# Nanobody edits against a type I restriction-modification specificity protein

The target was a type I restriction modification DNA specificity domain-containing protein from Oscillospiraceae.

Target sequence: MLLKDVADILFSFPQKSKETLENNWLWLSSSCLQEDNRILTLQEENNFIPDEGLRVYHGDVIIRRVQPQFVNYISEDKDYMVGQNLAIVRARNNIYPKYLAFILEANLGCLYKDMAGAAVPAIKRGRFDELDIGDLPDMKKQCAIGEVWWLLKEKKKLSQRLLEQEKMLIELKLKHLVKHRGN

Starting nanobody, numbered sequentially along the chain: EVQLQASGGGFVQPGGSLRLSCAASGYTLSRRTIGWFRQAPGKEREFVSAIFGGGGDNTYYADSVKGRFTISRDNSKNTVYLQMNSLRAEDTATYYCAPEPPSGPPFLPTSYDYWGQGTQVTVSS

Predicted complex (target, then binder):
């Protein structure tokens, strides 16, 4: 099966000429997306009201268009907008959304493996559309696989936060030792 | 806390039809996974049907109800429906709707920590 057979692929575009303030929209850029599936919260972006095709909803998979190394599954009930370097992959019928995130992440290399050279261009719709995701297992198996994928992301998120906290504590102790040696 | 209200249950003869509704106040159902479950007296709660979020509104059914039940979503009414046709005596149960679990497969009752009020469906001659 091809990705286009199971998902809508939506690309964001800048809407500079039709700016409208919307206080509950959060802008997503490439830097917001983390490998452990965290989305770094930015201040509300009130630049425009995107149409339905540009909005990000719960269950969407978000992916960078340049050499993506991971995907983000949207599990929050928040009103996100996407930046121009991101694609939305939105599940259709017969695919579990977390399984879609898994199979897309497992096949990321296929999206750009023929793009040799010093500057890899942004992945175009045709590459997403024609991505071979293999045969879909039955829905029970899709759910089991998708939930295992999700649990691994949650485990990675917790481990990363613990490491960040430990690093901060060590750095504070080192700074204290340097300053109190006051020499 | 989100509260989902299941309604539309009642008494029906075998072969009859009912439509159940799942609604919420203060919670948007339109892009969310919503599941229907049922529990007959003396039995464990079991999965019936689900409609998945993500824009496609994918629908899934337990084998025991495939072809007889149809789950659907009306975004304008913020409501999920379960159309039950060709009802049988074994469909007699309390029916519940529940939002997407925080983790775990939506087809498993053990994935859910909270159950709202259910609606009684009784199929009897």
């Amino acid at each position: 099966m091809l990705l286009k057979d199971v998902a809508d692929i939506l690309f964001s575009f800048p809407q500079k000429s039709k700016e409208t303030l919307e206080n509950n929209w959060l802008w997503l850029s490439s830097s917001c997306l983390q490998e452990d599936n965290r989305i770094l919260t930015l201040q509300e972006e009130n630049n425009f009201i995107p149409d339905e095709g540009l909005r990000v909803y719960h269950g969407d998979v978000i992916i960078r268009r340049v050499q993506p190394q991971f995907v983000n599954y949207i599990s929050e009930d928040k009103d996100y907008m996407v930046g121009q370097n991101l694609a939305i992959v939105r599940a259709r019928n017969n695919i579990y959304p977390k399984y879609l995130a898994f199979i897309l992440e497992a096949n990321l290399g296929c999206l750009y493996k023929d793009m040799a050279g010093a500057a890899v261009p942004a992945i175009k719709r045709g590459r997403f559309d024609e991505l071979d995701i293999g045969d879909l297992p039955d829905m029970k198996k899709q759910c089991a696989i998708g939930e295992v994928w999700w649990l691994l992301k949650e485990k990675k998120k917790l481990s990363q936060r613990l490491l960040e906290q430990e690093k901060m504590l060590i750095e504070l102790k080192l700074k204290h030792l340097v300053k109190h040696r006051g020499n | 806390e989100v509260q989902l209200q299941a309604s539309g249950g009642g008494f029906v003869q075998p072969g009859g039809s009912l439509r159940l509704s799942c609604a919420a106040s203060g919670y948007t159902l339109s892009r969310r996974t919503i599941g229907w479950f049922r529990q007959a007296p003396g039995k464990e709660r079991e999965f019936v049907s689900a409609i998945f979020g993500g824009g496609g509104d994918n629908t899934y059914y337990a084998d025991s109800v495939k072809g007889r039940f149809t789950i659907s979503r009306d975004n304008s009414k913020n409501t999920v429906y379960l159309q039950m046709n060709s009802l049988r005596a074994e469909d007699t149960a309390t029916y519940y709707c529940a939002p997407e679990p925080p983790s775990g497969p939506p087809f498993l009752p053990t994935s859910y920590d909270y159950w709202g009020q259910g609606t009684q469906v009784t199929v009897s001659s």

All structures and binding effects described here were computed, and none were measured.

## CDR2 and the target patch around Tyr96

The mutant with F52V, G54A, G56E and G104K was predicted to bind less avidly than the reference (the best design so far, here the starting nanobody). In CDR2 of the reference, Phe52 rested against the target's Tyr96, Pro97 and Cys143, and Gly56 formed a backbone-to-backbone hydrogen bond with target Ala91. Binder Gly54 only grazed target His58 and Gly59, as did Gly104 of CDR3 with target Glu147. The mutant had no reliable pose, so its new contacts were unknown and no single edit could be blamed.

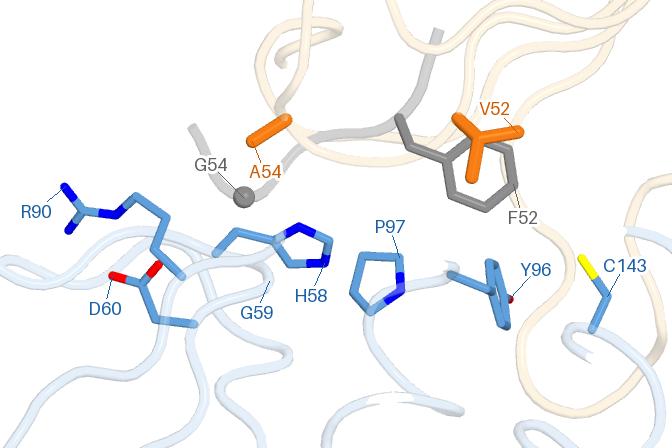
F52V and G54A near target His58, Gly59, Tyr96, Pro97 and Cys143, with old side chains in gray, new ones in orange and target residues in blue. These views use one predicted model apiece and draw its polar contacts as dashes; only those that persist from model to model count as bonds in the text.

Given F52P alone, the mutant was expected to fall short of the reference in binding. It could not be placed on the target with confidence. Proline is nonpolar but much shorter than phenylalanine, so it probably could not span the target's Tyr96, Pro97 and Cys143, and its ring may also have strained the backbone.

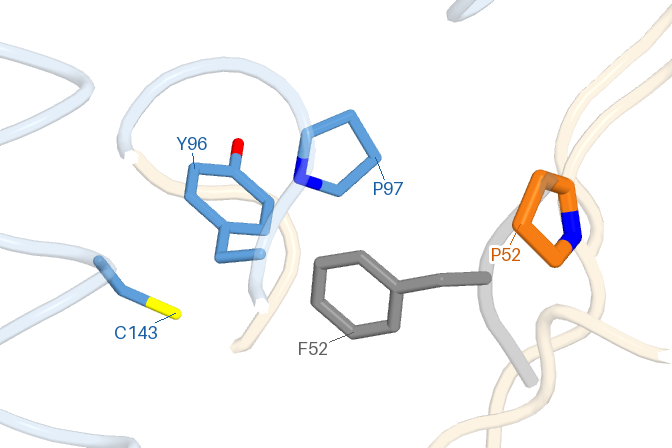
F52P beside target Tyr96, Pro97 and Cys143.

The modelled interaction of the F52S mutant lost strength against the reference. Again no dependable pose emerged. A small, polar serine offers little to a largely nonpolar patch, which suggested that the binder relied on the broad face of the Phe52 ring.

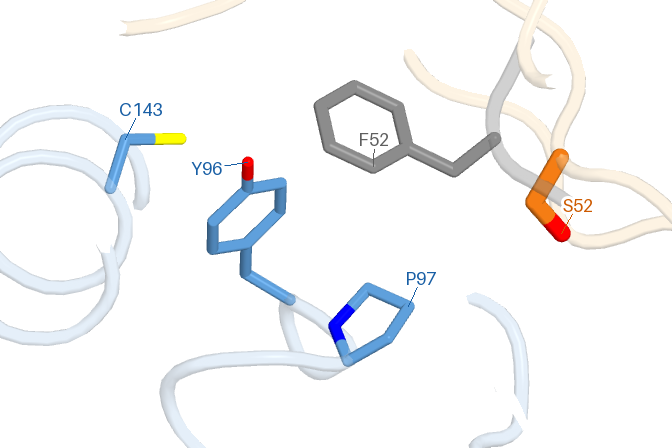
F52S with target Tyr96, Pro97 and Cys143.

## Contacts spread across the three CDRs

Given R31K, R32Y, G56F and F107A, the model expected diminished binding. In CDR1 of the reference, Arg31 formed a salt bridge with target Glu52 and lay against Tyr57, though close to the like charge of target Arg90. Binder Arg32 hydrogen-bonded to target His58 and paired with Asp77, while Phe107 of CDR3 covered the target's helical Met139, Lys140 and Cys143. Losing a charge pair, losing nonpolar bulk or crowding the backbone contact at binder position 56 could each have mattered, but the pose was too uncertain to tell.

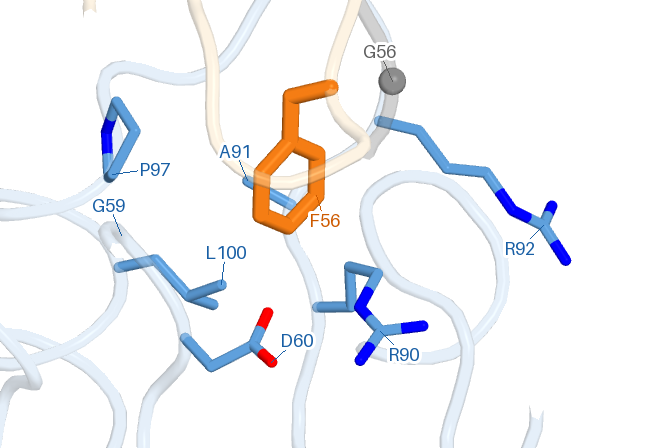
G56F near target Arg90, Ala91, Arg92 and Pro97, with the mutant laid onto the earlier design's pose.

The binder with F52V alone was predicted to bind less avidly than the reference. It had no trustworthy pose, so this edit from the first mutant was harmful even without its companions. Valine keeps the hydrophobic character of phenylalanine but probably lacked the reach to cover target Tyr96 and Pro97.

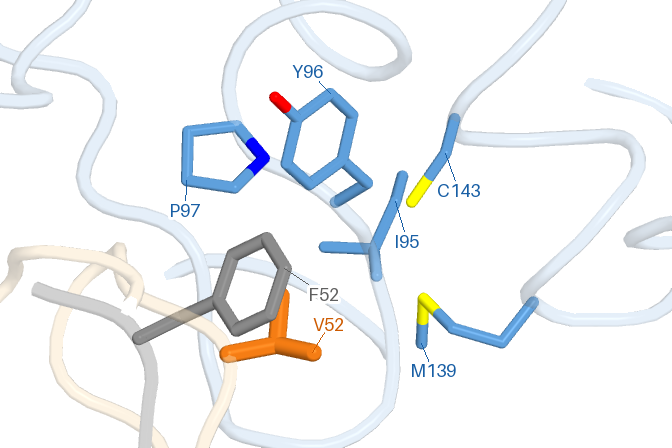
F52V among target Ile95, Tyr96, Pro97, Met139 and Cys143.

With R31F, F52Y, N58Y and P106L, the mutant was expected to trail the reference in binding. The binder's Asn58 had hydrogen-bonded to the backbone of target Arg92, Asn93 and Ile95, and its Pro106 had leaned on target Tyr96. Tyrosine cannot readily copy the bonding of a compact amide, and phenylalanine at position 31 cannot form a salt bridge with target Glu52. With no confident placement, these remained possible causes only.

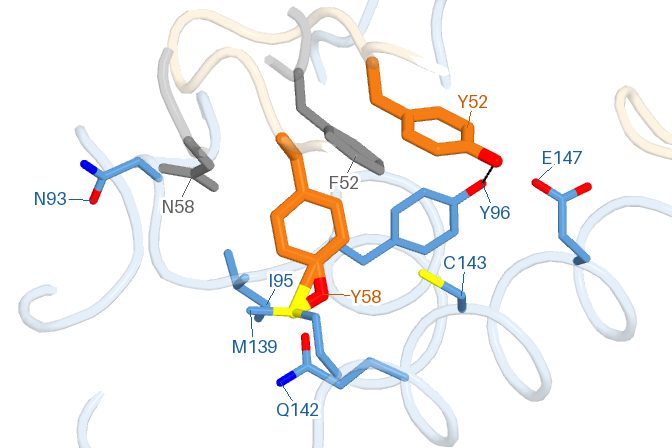
N58Y and F52Y near target Asn93, Ile95, Tyr96, Met139 and Cys143.

The computed interaction of the mutant carrying R31F, F52Y, D57E and G104S was weaker than that of the reference. Its pose was also unresolved. Binder Asp57 and Gly104 had only brushed target Asn93 and Glu147, respectively, whereas Arg31 and Phe52 had made substantial contacts. R31F and F52Y were shared with the previous mutant, which made them suspects, but neither was tested alone.

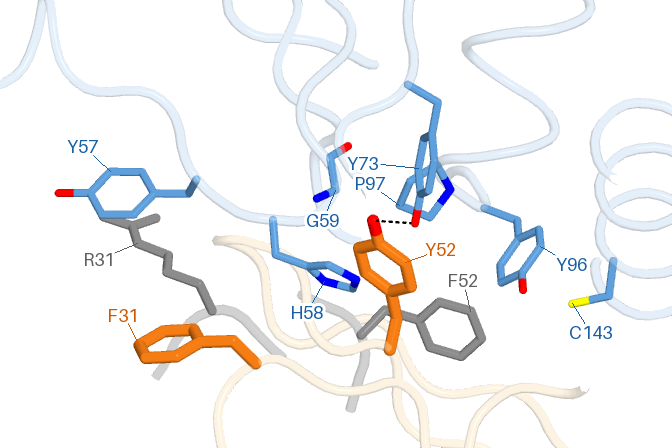
F52Y and R31F near target Tyr57, His58, Tyr96, Pro97 and Cys143.

Given R32I, G53N, G56A and F107Y, the model expected greatly improved binding, and this mutant became the reference with all four edits. Binder Gly53 had scarcely reached target His58 and Pro97, but Asn53 made a hydrogen bond to the His58 backbone. The other edits gave up contacts. Ile32 lost the arginine's bonds to target His58 and Asp77, and merely grazed His58. Ala56 had no steady partner, and Tyr107 lay against target Lys140 and Cys143 but no longer Met139. The new hydrogen bond was a plausible contributor, although this mutant alone could not assign the credit.

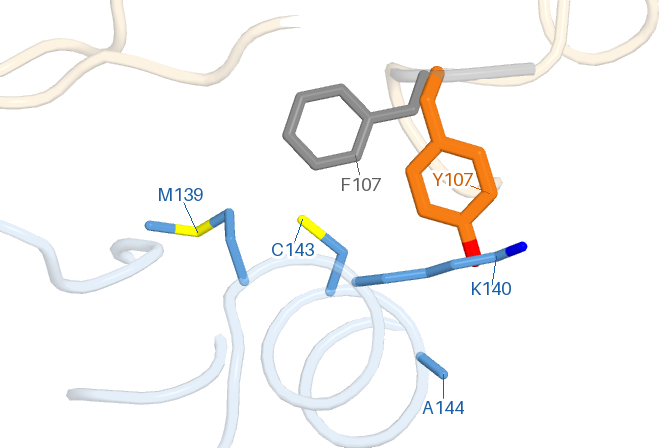
F107Y against target Met139, Lys140, Cys143 and Ala144.

## The CDR2 and CDR3 loops

The binder with G104D was predicted to bind far less avidly than the new reference. In that reference, the Gly104 backbone hydrogen-bonded to target Glu147, whereas the mutant had no reliable pose. Aspartate would bring a negative charge close to that glutamate. The loop may also have needed glycine's flexibility, which would fit the earlier mutants with lysine or serine here, although those carried other edits.

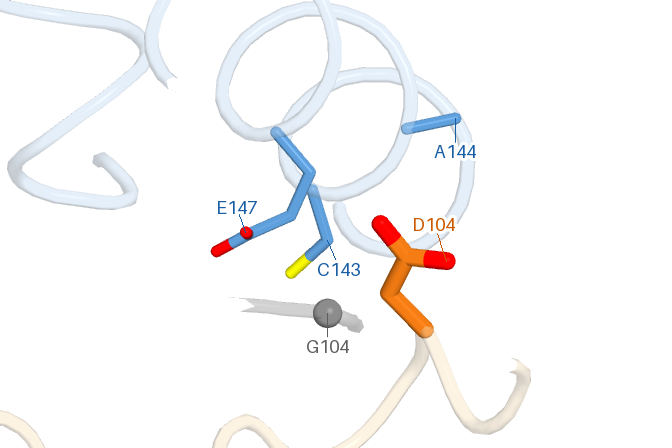
G104D near target Cys143, Ala144 and Glu147, with the mutant laid onto the earlier design's pose.

Given F52I, the mutant was expected to fall far short of the reference in binding. Binder Phe52 had by now settled against target Tyr96, Pro97 and Met139, and isoleucine yielded no convincing pose. Together with proline, serine and valine, this suggested that the site needed a large, flat ring and that hydrophobicity alone was not enough.

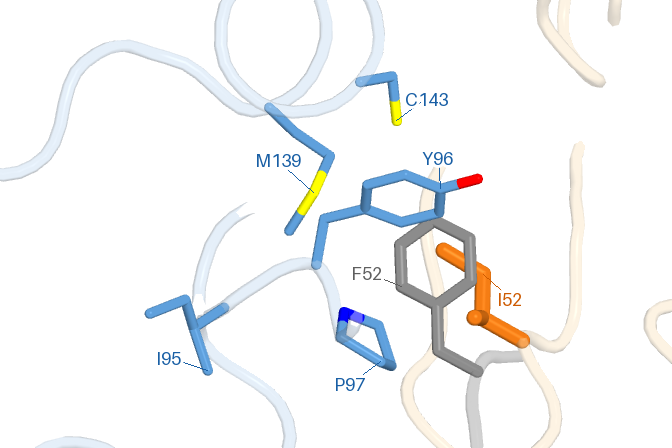
F52I among target Ile95, Tyr96, Pro97, Met139 and Cys143.

The modelled interaction of the D57N mutant lost a great deal of strength against the reference. Binder Asp57 had made only glancing contact with target Asn93 and Asn94, and the mutant's placement was uncertain, so the contacts did not explain the loss. Because asparagine keeps the size but removes the charge, attraction to the target's nearby Arg92 was one possibility.

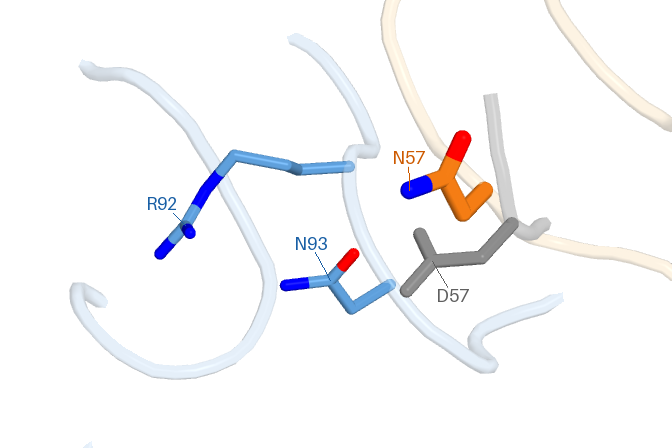
D57N near target Arg92 and Asn93, with the mutant laid onto the earlier design's pose.

Given N53G, a return to the starting residue, the model expected sharply diminished binding. Glycine had no side chain to bond with the backbone of target His58, and no confident pose remained. This isolated Asn53 as important in this reference, perhaps through polar contact with the target or by steadying CDR2.

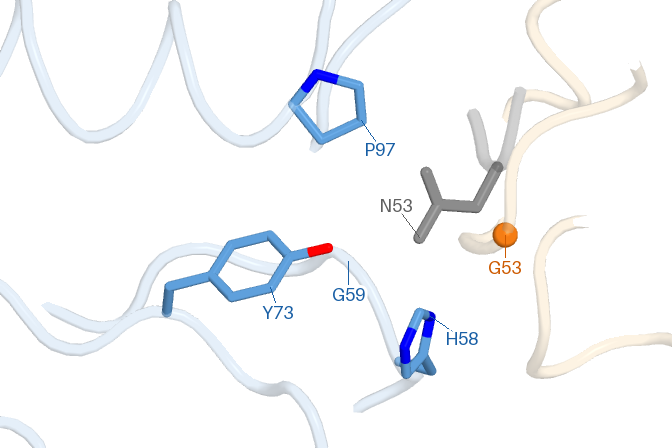
N53G near target His58, Gly59, Tyr73 and Pro97.

The binder with G55V was predicted to bind much less avidly than the reference. Its Gly55 had formed a backbone-to-backbone hydrogen bond with target Arg92, and the mutant could not be positioned reliably. Such bonds require the chains to approach closely, and a branched valine probably either obstructed that approach or distorted the turn.

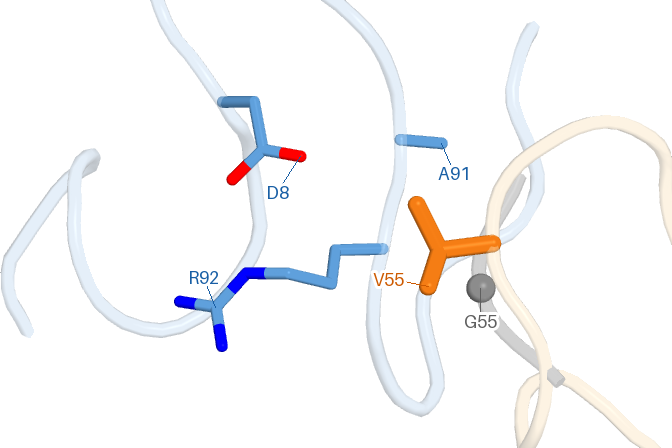
G55V near target Ala91 and Arg92, with the mutant laid onto the earlier design's pose.

With N53H, N58I, P102Y and S103G, the mutant was expected to fall short of the reference in binding. Here the pose shifted. Binder His53 lay against target His58 and hydrogen-bonded to it, replacing the asparagine's bond to its backbone. Binder Ile58 contacted target Ala91, Arg92 and Pro97 but lost the bonds Asn58 had made to the backbone of Asn94 and Ile95. In CDR3, Tyr102 only skimmed target His58, where the Pro102 backbone had bonded to target Trp150. Gly103 made a backbone hydrogen bond to target Tyr96, where Ser103 had lightly touched Glu147 and Trp150.

Elsewhere, binder Arg31 left target Tyr57 and paired with Asp77, and binder Thr59 gained a backbone hydrogen bond to target Asn93. Binder Phe52 came off target Tyr96 and Met139. The new contacts apparently did not repay those lost, though no edit could be singled out.

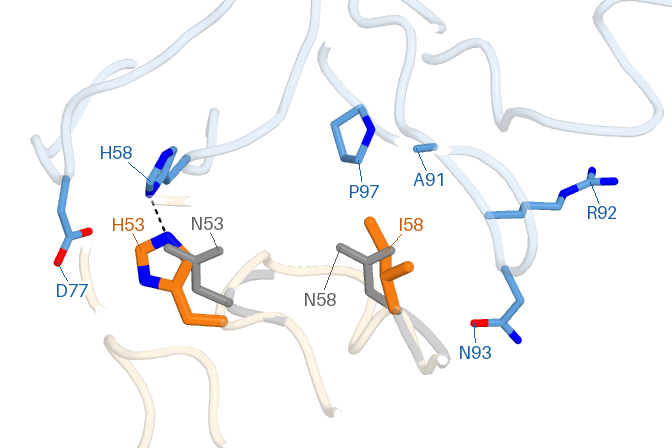
N58I and N53H near target His58, Ala91, Arg92 and Pro97, with the old binder laid onto the new pose.

## The target's Cys143 helix and His58 loop

The modelled interaction of the Y107I mutant gained strength over the reference, and the edit was carried forward. Like the tyrosine, binder Ile107 lay against target Lys140 and Cys143. Binder Thr59 gained a backbone hydrogen bond to target Asn94, while Asn53 lost its bond to the target's His58 backbone and Pro106 drew away from target Cys143. These exchanges did not clearly explain the gain. A compact aliphatic side chain may simply have fitted the helix better than tyrosine.

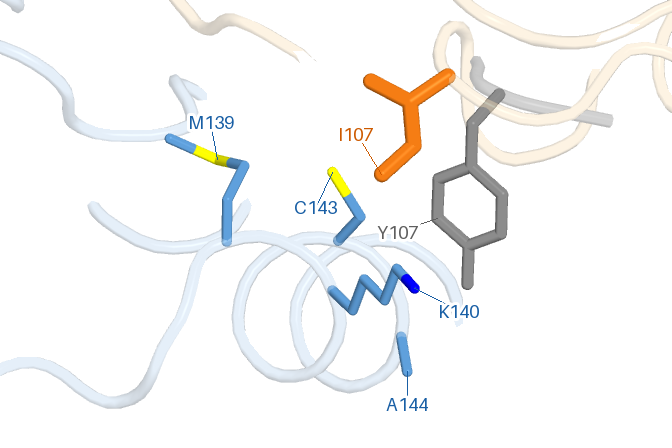
Y107I against target Met139, Lys140, Cys143 and Ala144.

Given I32R, the model expected improved binding, and the mutant became the reference. Binder Ile32 had hardly reached target His58, whereas the restored arginine lay along it and renewed the salt bridge with target Asp77. Binder Asn53 also gained a hydrogen bond to target Tyr73, and Gly104 lost its backbone bond to target Glu147. A long, positive side chain appeared to suit this site, suggesting that the earlier four-edit mutant had improved in spite of R32I.

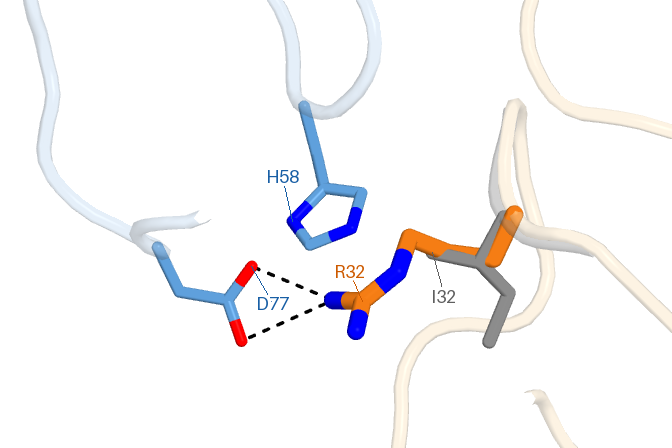
I32R beside target His58 and Asp77.

## The interface as a whole

The best design carried G53N, G56A and F107I relative to the start. It had a confidently modelled interface and was predicted to bind far better than the starting nanobody.

Final sequence: EVQLQASGGGFVQPGGSLRLSCAASGYTLSRRTIGWFRQAPGKEREFVSAIFNGGADNTYYADSVKGRFTISRDNSKNTVYLQMNSLRAEDTATYYCAPEPPSGPPILPTSYDYWGQGTQVTVSS

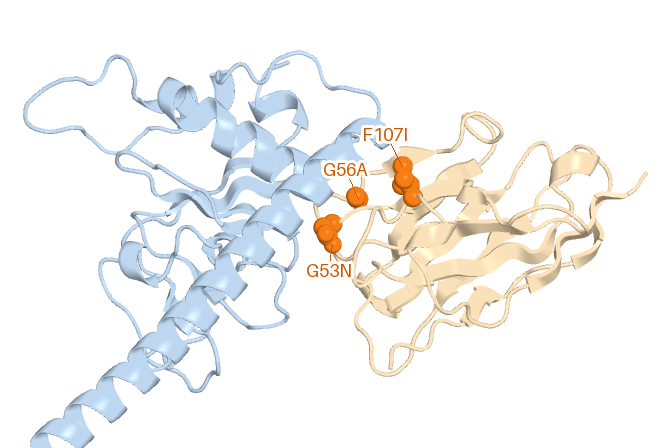
The whole final complex, with the target in pale blue, the binder in pale orange and side chains that differ from the start as orange spheres.

The predictions favored a nonpolar center, with binder Phe52 on target Tyr96, Pro97 and Met139. At binder position 107, isoleucine was preferred to tyrosine on the helix bearing Met139, Lys140 and Cys143. The binder's Tyr60, Pro105 and Pro106 extended this packing.

Around that center, they favored polar and charged partners. Binder Arg32 paired with target Asp77, and binder Asn53 lay against target His58 and Gly59 while bonding to Tyr73. Binder Asp57 formed a salt bridge with target Arg92 in the final model, and Gly55 bonded to the target's Ala91 backbone. Binder Arg31, paired with target Glu52, and Asn58, bonded to the backbone of target Asn94 and Ile95, also looked worth keeping, though neither was edited alone.

The predictions argued against smaller or aliphatic replacements for the binder's Phe52, a return to glycine at 53, a branched side chain at 55, loss of the negative charge at 57, and an acidic residue at 104 facing the target's Glu147.